A tryptophan, flanked by histidines and arginines, marks a largely helical site on the target, a DUF309 domain-containing protein from uncultured Planktomarina sp. The binder is a 70-residue minibinder. Every structure and binding outcome here comes from computation, not measurement.

Target: MVRRPSVLDLRWRPEHAYIPGRTARHPEYLFDRFKPEADLPDALLSSCTAWYLGLSFFAEGFYWEAHEMWEAIWLRLEHAVPERAMVQSLIQLANAGLKARMERPKAQARLLDLARQARPDAAVLPLMGVTLAQWQSLKAQVSPIA

Starting design: MELTEEERIKIVRNEANLFLYSLEMRGATAEEIEEAVQKYLEGFTPEEQAVIKKKYEPFMALFLEEEAEQ

Structure prediction before any mutation:
């Protein structure tokens, strides 16, 4: 039986987004209960708590936290599967958002480029449930205003 | 399924980039990053090490620039 994410867990938020140099670092274990358990099949990584929380955190500007959630998924995926490259790309978008909140435009620009380089070819999307249009929307959120 | 050389190099590059930024996200100092990179390189061929070093050099340049701007 597949465990479905709890609504309470998906609505949970830390007291603040961690922005290095500006806000306090989170306690070491604060996010551990949201990470995929060792017995979760890899096929379910695109529908687990960490996955959906990562998307919600990203949408709300909790970029360090989105990275933390998606890293737990990244570490579980095999190196050669295209899903791993998609998650790597999303983590780099989260990193770009964090650098934007830190007012570090050079690092922001580099990370946007790294996210594009890591993203799988449009022909194989969607991956992890993310379409090209959705990826472009996430990128736009963390890009400089034109 | 066997990977092309190009695909293998892209994987090594993407892994290295995320390895470096994950260290920064955890609060590693420049010295800790340098030590971690040296250990990381031990698991790779000389060709792969060259790919990783090409990512490490500009990463460290920007990291140090940002520390100086604080």
């Amino acid at each position: 039986m597949v465990r479905r994410p709890s609504v309470l867990d998906l609505r949970w938020r830390p007291e603040h987004a961690y922005i290095p140099g500006r806000t306090a670092r989170h306690p070491e274990y604060l996010f551990d209960r949201f990470k995929p358990e060792a017995d979760l099949p890899d096929a379910l990584l695109s529908s687990c708590t960490a996955w959906y929380l990562g998307l919600s955190f990203f949408a709300e500007g909790f970029y360090w936290e989105a990275h933390e959630m998606w890293e737990a998924i990244w570490l579980r995926l095999e190196h050669a599967v295209p899903e791993r490259a998609m998650v790597q790309s999303l983590i780099q978008l989260a990193n770009a958002g964090l650098k934007a909140r830190m007012e570090r435009p050079k690092a922001q620009a580099r990370l946007l480029d790294l996210a594009r380089q890591a993203r799988p070819d449009a022909a194989v999307l969607p991956l992890m449930g993310v379409t090209l249009a959705q990826w472009q929307s996430l990128k736009a959120q963390v890009s400089p205003i034109a | 399924m066997e990977l092309t050389e190009e695909e293998r190099i892209k994987i090594v590059r993407n892994e290295a980039n995320l390895f470096l930024y994950s260290l920064e996200m955890r609060g590693a100092t420049a010295e800790e990053i340098e030590e971690a990179v040296q250990k990381y390189l031990e698991g790779f061929t000389p060709e792969e090490q060259a790919v990783i070093k090409k990512k490490y050099e500009p990463f460290m340049a920007l990291f140090l620039e940002e520390e100086a701007e604080q």

Each candidate is built from, and compared with, the incumbent, the best design so far. Edited residues are the binder's, and the residues they touch are the target's.

## Candidate 1

Problem. Glu24, on the binder's first helix, forms a salt bridge with Lys99. How does Glu24Arg compare with the starting design?

Solution. Binding is likely much impaired, and no reliable pose emerges. Arginine probably turns attraction to Lys99 into repulsion.

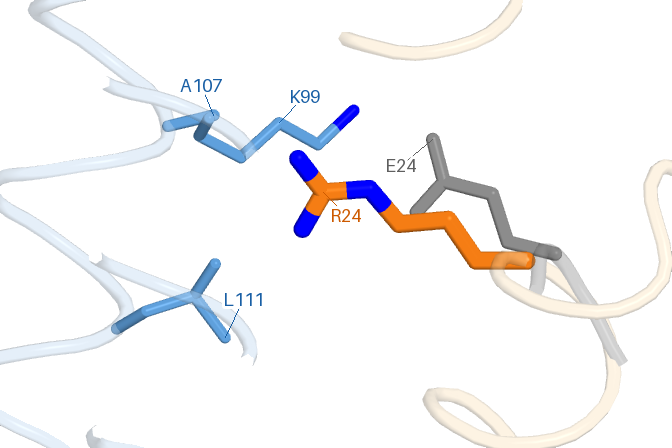
Glu24Arg, overlaid on the earlier pose near Lys99, Ala107 and Leu111, with the old side chain gray, the new one orange and target residues blue. In every panel, a dashed line is a polar contact in that particular model; only those that persist from model to model count as bonds in the text.

## Candidate 2

Problem. Glu2Asn changes a loop residue with no lasting contact, and Glu24Ala removes Lys99's partner. Good idea or bad?

Solution. Bad: predicted affinity drops sharply, and the binder's placement is uncertain. The missing salt bridge is the likelier cause, though the edits come together.

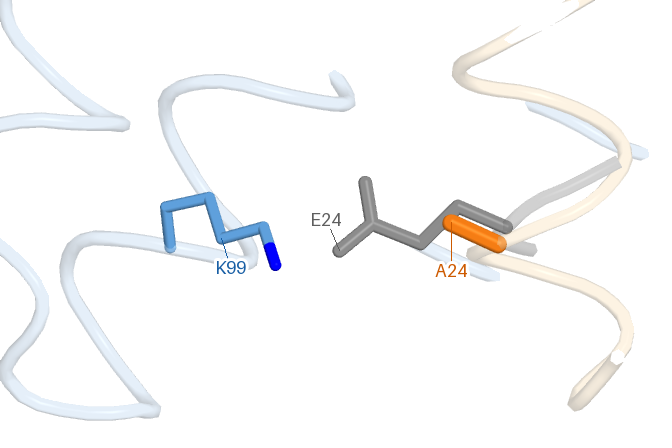
Glu24Ala beside the target's Lys99.

## Candidate 3

Problem. Does Glu24Pro, again replacing Lys99's partner, improve recognition?

Solution. No, predicted recognition worsens. Proline only grazes Lys99, and the binder's Met25 leaves its packing against Trp64 and His67 while gaining Asn95. Lost charge and helix distortion may both contribute.

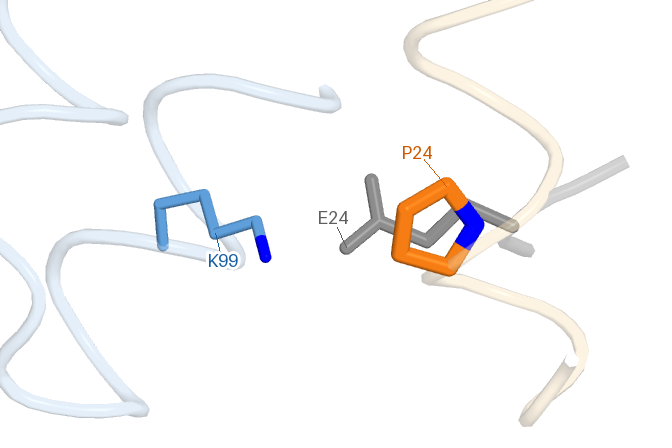
Glu24Pro beside the target's Lys99.

## Candidate 4

Problem. Loop residue Leu3 rests on Ala80, and Glu65, on the third helix, pairs with Lys106. Which way does binding move with Leu3Gly and Glu65Ala?

Solution. Downward, in the model. Neither small replacement keeps a stable contact, and either loss could be responsible.

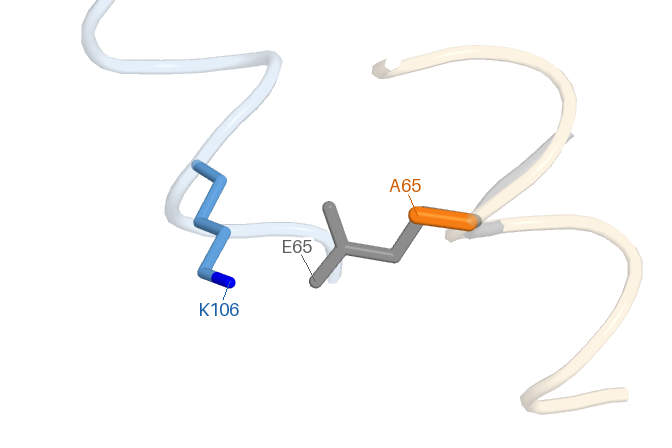
Glu65Ala beside the target's Lys106.

## Candidate 5

Problem. Ile9, on the first helix, has no regular partner, while Pro58, on the third, lies against Arg110. Would Ile9Leu with Pro58Glu tighten or loosen the grip?

Solution. Tighten it greatly, by prediction, and both edits enter the incumbent. Glu58 keeps the packing and adds a salt bridge to Arg110, which the binder's Leu62 now touches too. Leu9 still has no partner, so the charge pair is the plausible explanation, although neither edit is tested alone.

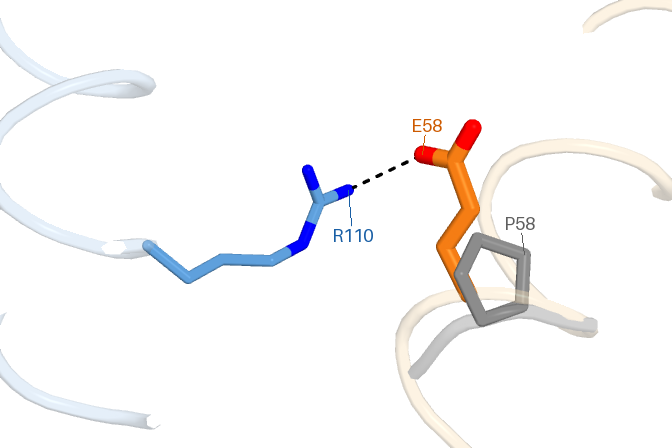
Pro58Glu beside the target's Arg110.

## Candidate 6

Problem. Glu65 pairs with Lys106. True or false: Glu65Gly weakens binding.

Solution. True, predicted binding becomes much weaker. Glycine loses Lys106, and the bridge from the binder's Glu69 to Arg104 also disappears. Besides removing charge, glycine may loosen the helix.

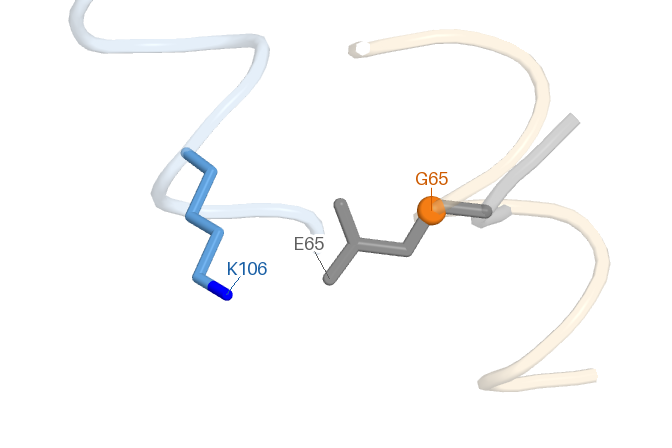
Glu65Gly beside the target's Lys106.

## Candidate 7

Problem. Phe19, on the first helix, just brushes Trp74. What is expected of Phe19Tyr?

Solution. Binding is likely comparable, and the incumbent stays. Tyrosine also scarcely reaches Trp74, so its hydroxyl apparently adds little.

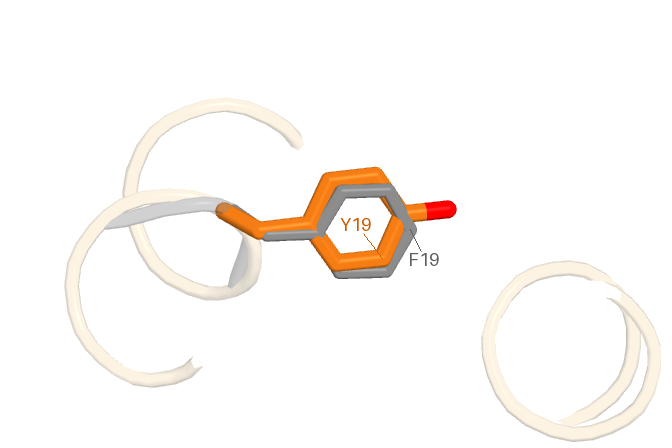
Phe19Tyr, with no target residue near enough to draw.

## Candidate 8

Problem. Lys10, on the first helix, grazes Gln117, and Glu24 bridges to Lys99. Are Lys10Ser and Glu24Asn a good idea?

Solution. No, modelled affinity falls steeply. Ser10 loses touch, while Asn24 hydrogen-bonds to Lys99. Alongside the earlier edits at 24, this suggests a neutral bond cannot replace the charge, though Lys10Ser may contribute.

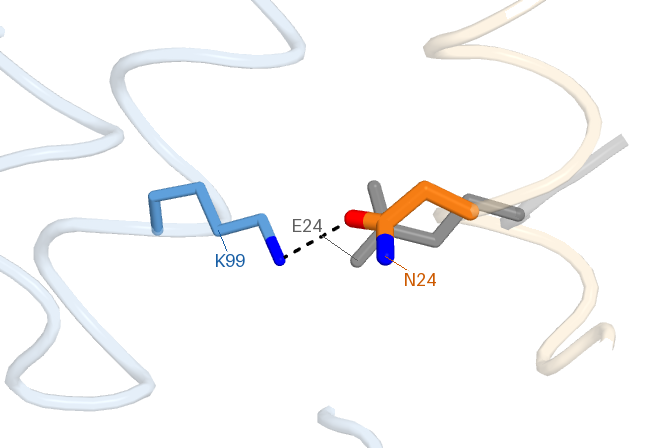
Glu24Asn beside the target's Lys99.

## Candidate 9

Problem. Glu15, on the first helix, bridges to Arg84, hydrogen-bonds to Trp74 and Gln88, and lies against Trp74 and His79. Does Glu15Leu improve recognition?

Solution. No, predicted recognition is far worse, with no dependable pose. Leucine offers neither charge nor hydrogen bonds, presumably leaving these polar partners unsatisfied.

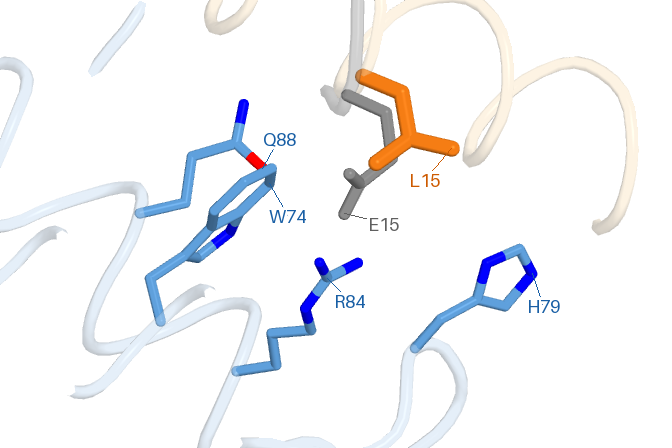
Glu15Leu among the target's Trp74, His79, Arg84 and Gln88.

## Candidate 10

Problem. Ser22, on the first helix, hydrogen-bonds to Glu71, and Glu65 pairs with Lys106. Which direction does binding take with Ser22Met and Glu65Gln?

Solution. Downward: computed binding deteriorates. Met22 leans on Glu71 and Trp74 without the hydrogen bond, and Gln65 hardly reaches Lys106. Either lost polar contact could explain it.

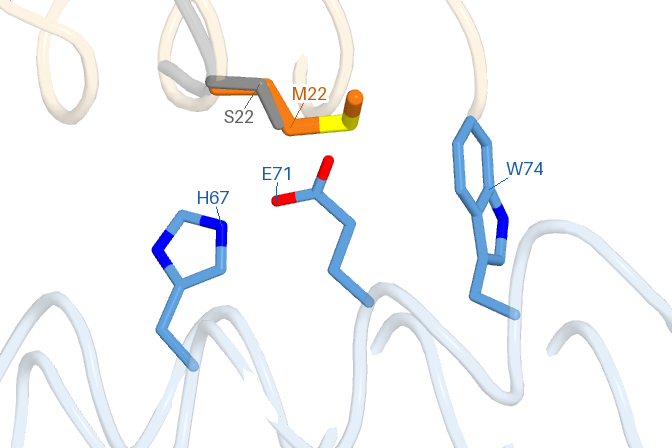
Ser22Met near the target's His67, Glu71 and Trp74.

## Candidate 11

Problem. Glu15 holds Arg84 and its neighbors, and Tyr21, on the same helix, rests on Leu111. Would Glu15Gln with Tyr21Ile tighten or loosen the grip?

Solution. Loosen it greatly, the model predicts, leaving no trustworthy pose. Glutamine, like leucine, lacks the charge for Arg84, but losing the aromatic ring at 21 may also matter.

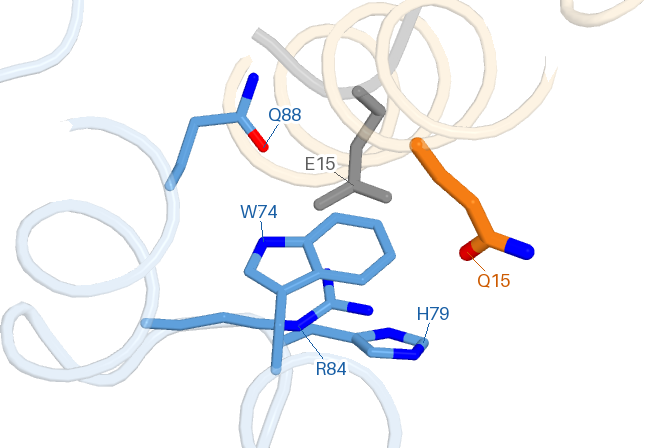
Glu15Gln among the target's Trp74, His79, Arg84 and Gln88.

## Candidate 12

Problem. Leu62, on the third helix, sits against Lys106 and Arg110. True or false: Leu62Glu weakens binding.

Solution. True, it is predicted to be weaker, even though Glu62 bridges to Arg110 and hydrogen-bonds to Ala107's backbone. Perhaps leucine's nonpolar packing is worth more than a second acid at an arginine already paired with the binder's Glu58.

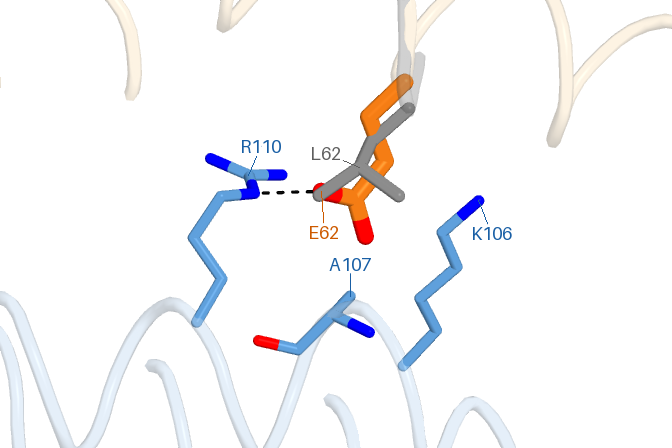
Leu62Glu near the target's Lys106, Ala107 and Arg110.

## Candidate 13

Problem. Asn17, on the first helix, lies against Leu114. How does Asn17Asp compare with the incumbent?

Solution. Binding is likely much impaired. Asp17 still touches Leu114, but the binder's Ile11 loses Ala80 and its Glu15 loses the bond to Gln88. A charge against leucine may be costly enough to shift the helix.

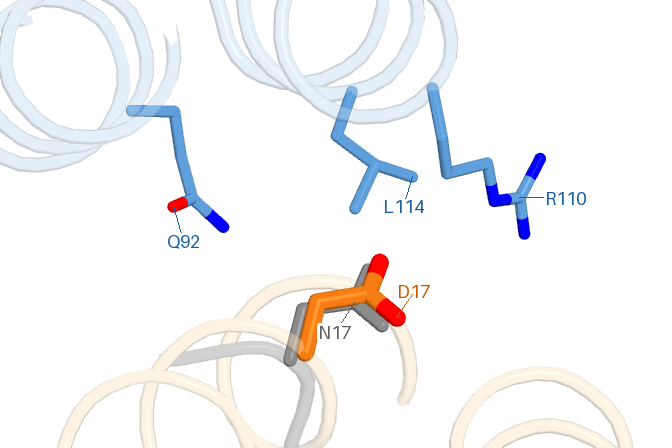
Asn17Asp near the target's Gln92, Arg110 and Leu114.

## Candidate 14

Problem. Glu69, near the end of the third helix, forms a salt bridge with Arg104. Is Glu69Gln a good idea or a bad one?

Solution. Neither: predicted binding holds steady, and the incumbent stays. Gln69 hydrogen-bonds to Arg104, which seems sufficient at this edge.

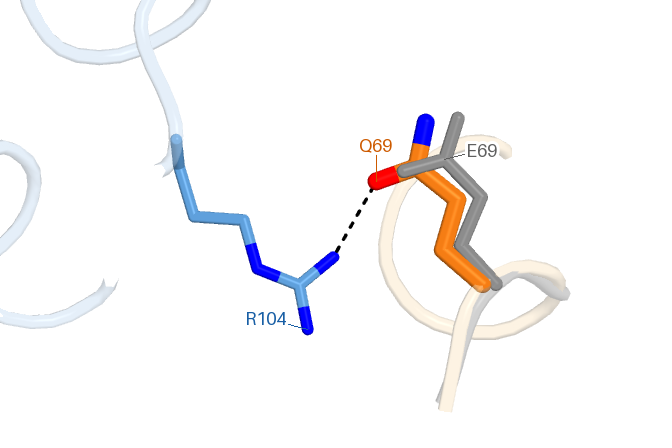
Glu69Gln beside the target's Arg104.

## Candidate 15

Problem. Leu18, midway along the first helix, nestles against Trp74, Gln88, Ile91 and Gln92, while loop residue Phe44 has no lasting partner. Do Leu18Pro and Phe44Tyr improve recognition?

Solution. No, modelled recognition worsens sharply. Pro18 keeps only Trp74 and Gln88, and Tyr44 gains nothing. Proline may disrupt the helix, though Phe44Tyr cannot be excluded.

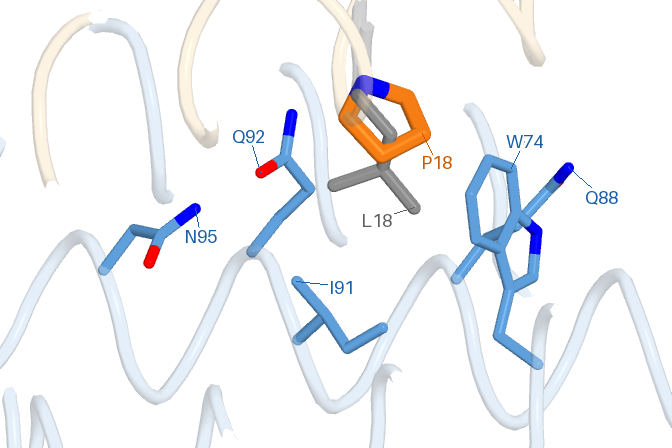
Leu18Pro near the target's Trp74, Gln88, Ile91 and Gln92.

## Candidate 16

Problem. On the first helix, Ile11 touches His79 and Ala80, and Asn17 touches Leu114. Which way does binding move with Ile11Leu and Asn17Ser?

Solution. Far downward, by prediction. Leu11 keeps only Ala80, and Ser17 stays on Leu114. These modest contact changes do not explain so large a drop.

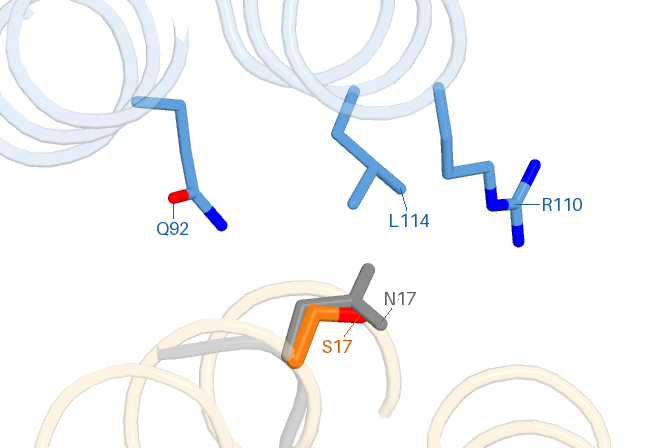
Asn17Ser near the target's Gln92, Arg110 and Leu114.

## Candidate 17

Problem. Leu18 contacts Trp74, Gln88, Ile91 and Gln92. Would Leu18Ala tighten or loosen the grip?

Solution. Neither, likely, and the incumbent stays. Ala18 touches only Trp74, so leucine's bulk appears dispensable. Alanine favors helices, which supports a backbone explanation for the proline result.

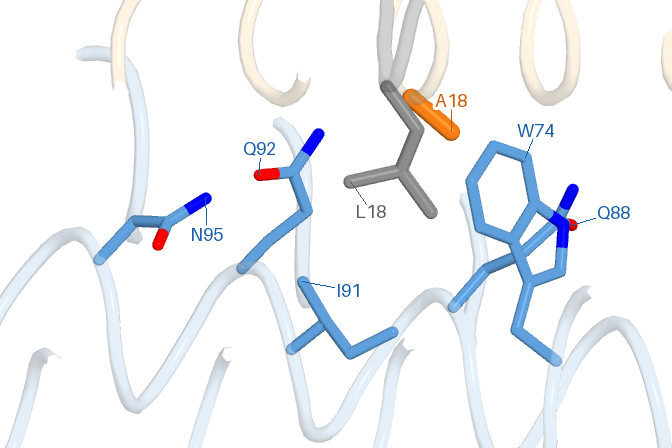
Leu18Ala near the target's Trp74, Gln88, Ile91 and Gln92.

## Candidate 18

Problem. Ile11 rests on His79 and Ala80, and Glu65 pairs with Lys106. True or false: Ile11Arg with Glu65Arg weakens binding.

Solution. True, predicted binding is much weaker. Both arginines merely skim those partners, and the binder's Ser22 loses its bond to Glu71. Lost packing at 11 and repulsion from Lys106 could each contribute.

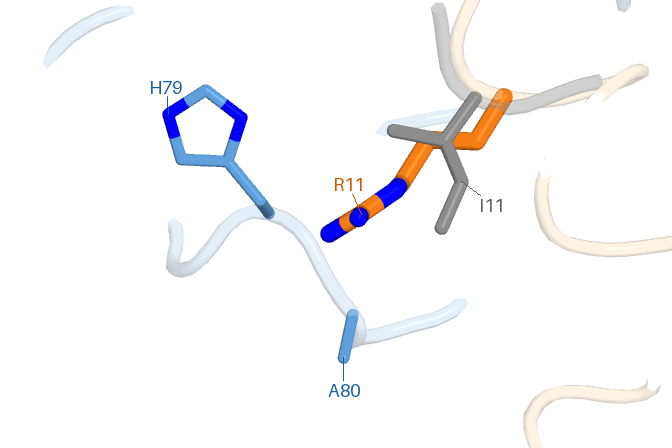
Ile11Arg near the target's His79 and Ala80.

## Candidate 19

Problem. Lys55, on the third helix, sits close to the similarly charged Arg110. What is expected of Lys55Gln?

Solution. Binding is likely improved, and this becomes the incumbent. Gln55 hydrogen-bonds to Arg110, as does the binder's Asn17, while its Lys10 and Arg13 gain bonds to Gln117. Replacing repulsion with a hydrogen bond probably lets both helices settle against the target.

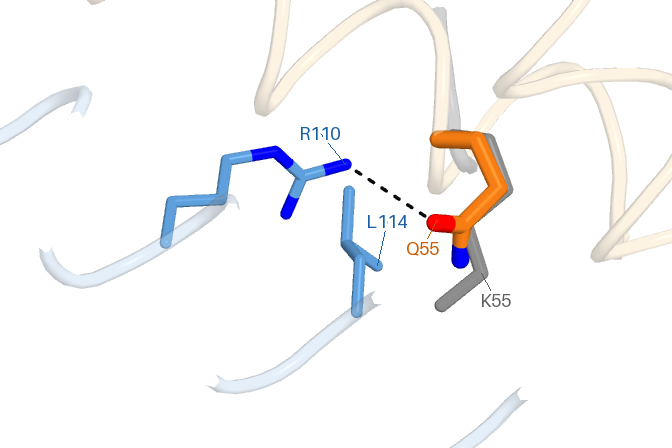
Lys55Gln near the target's Arg110 and Leu114.

## What the target wants

The best design carries Ile9Leu, Lys55Gln and Pro58Glu. It is predicted to bind far better than the start, with a confidently modelled interface.

Final design: MELTEEERLKIVRNEANLFLYSLEMRGATAEEIEEAVQKYLEGFTPEEQAVIKKQYEEFMALFLEEEAEQ

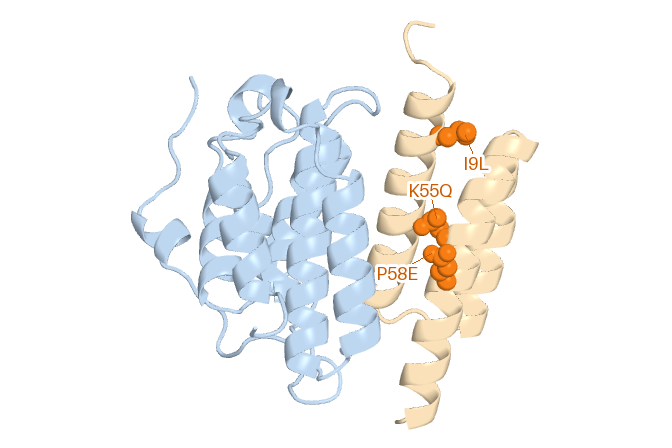
The final complex, with the target pale blue, the binder pale orange and side chains differing from the start as orange spheres.

The predictions favor glutamates at binder positions 15, 24 and 65, facing the target's Arg84, Lys99 and Lys106. Around the target's Arg110, they favor neutral, polar Gln55, nonpolar Leu62 and, with less certain credit, acidic Glu58. Neutral Asn17 is best kept against the target's Leu114. The binder's Ile11, Tyr21 and Ser22 also look worth retaining, though each is changed only in paired edits. There is latitude for alanine at binder position 18, tyrosine at 19 and glutamine at 69.

The predictions disfavor positive charge facing the target's lysines and arginines, proline or glycine at the helical contacts tried, and acids at binder positions 17 and 62, even when a new salt bridge forms.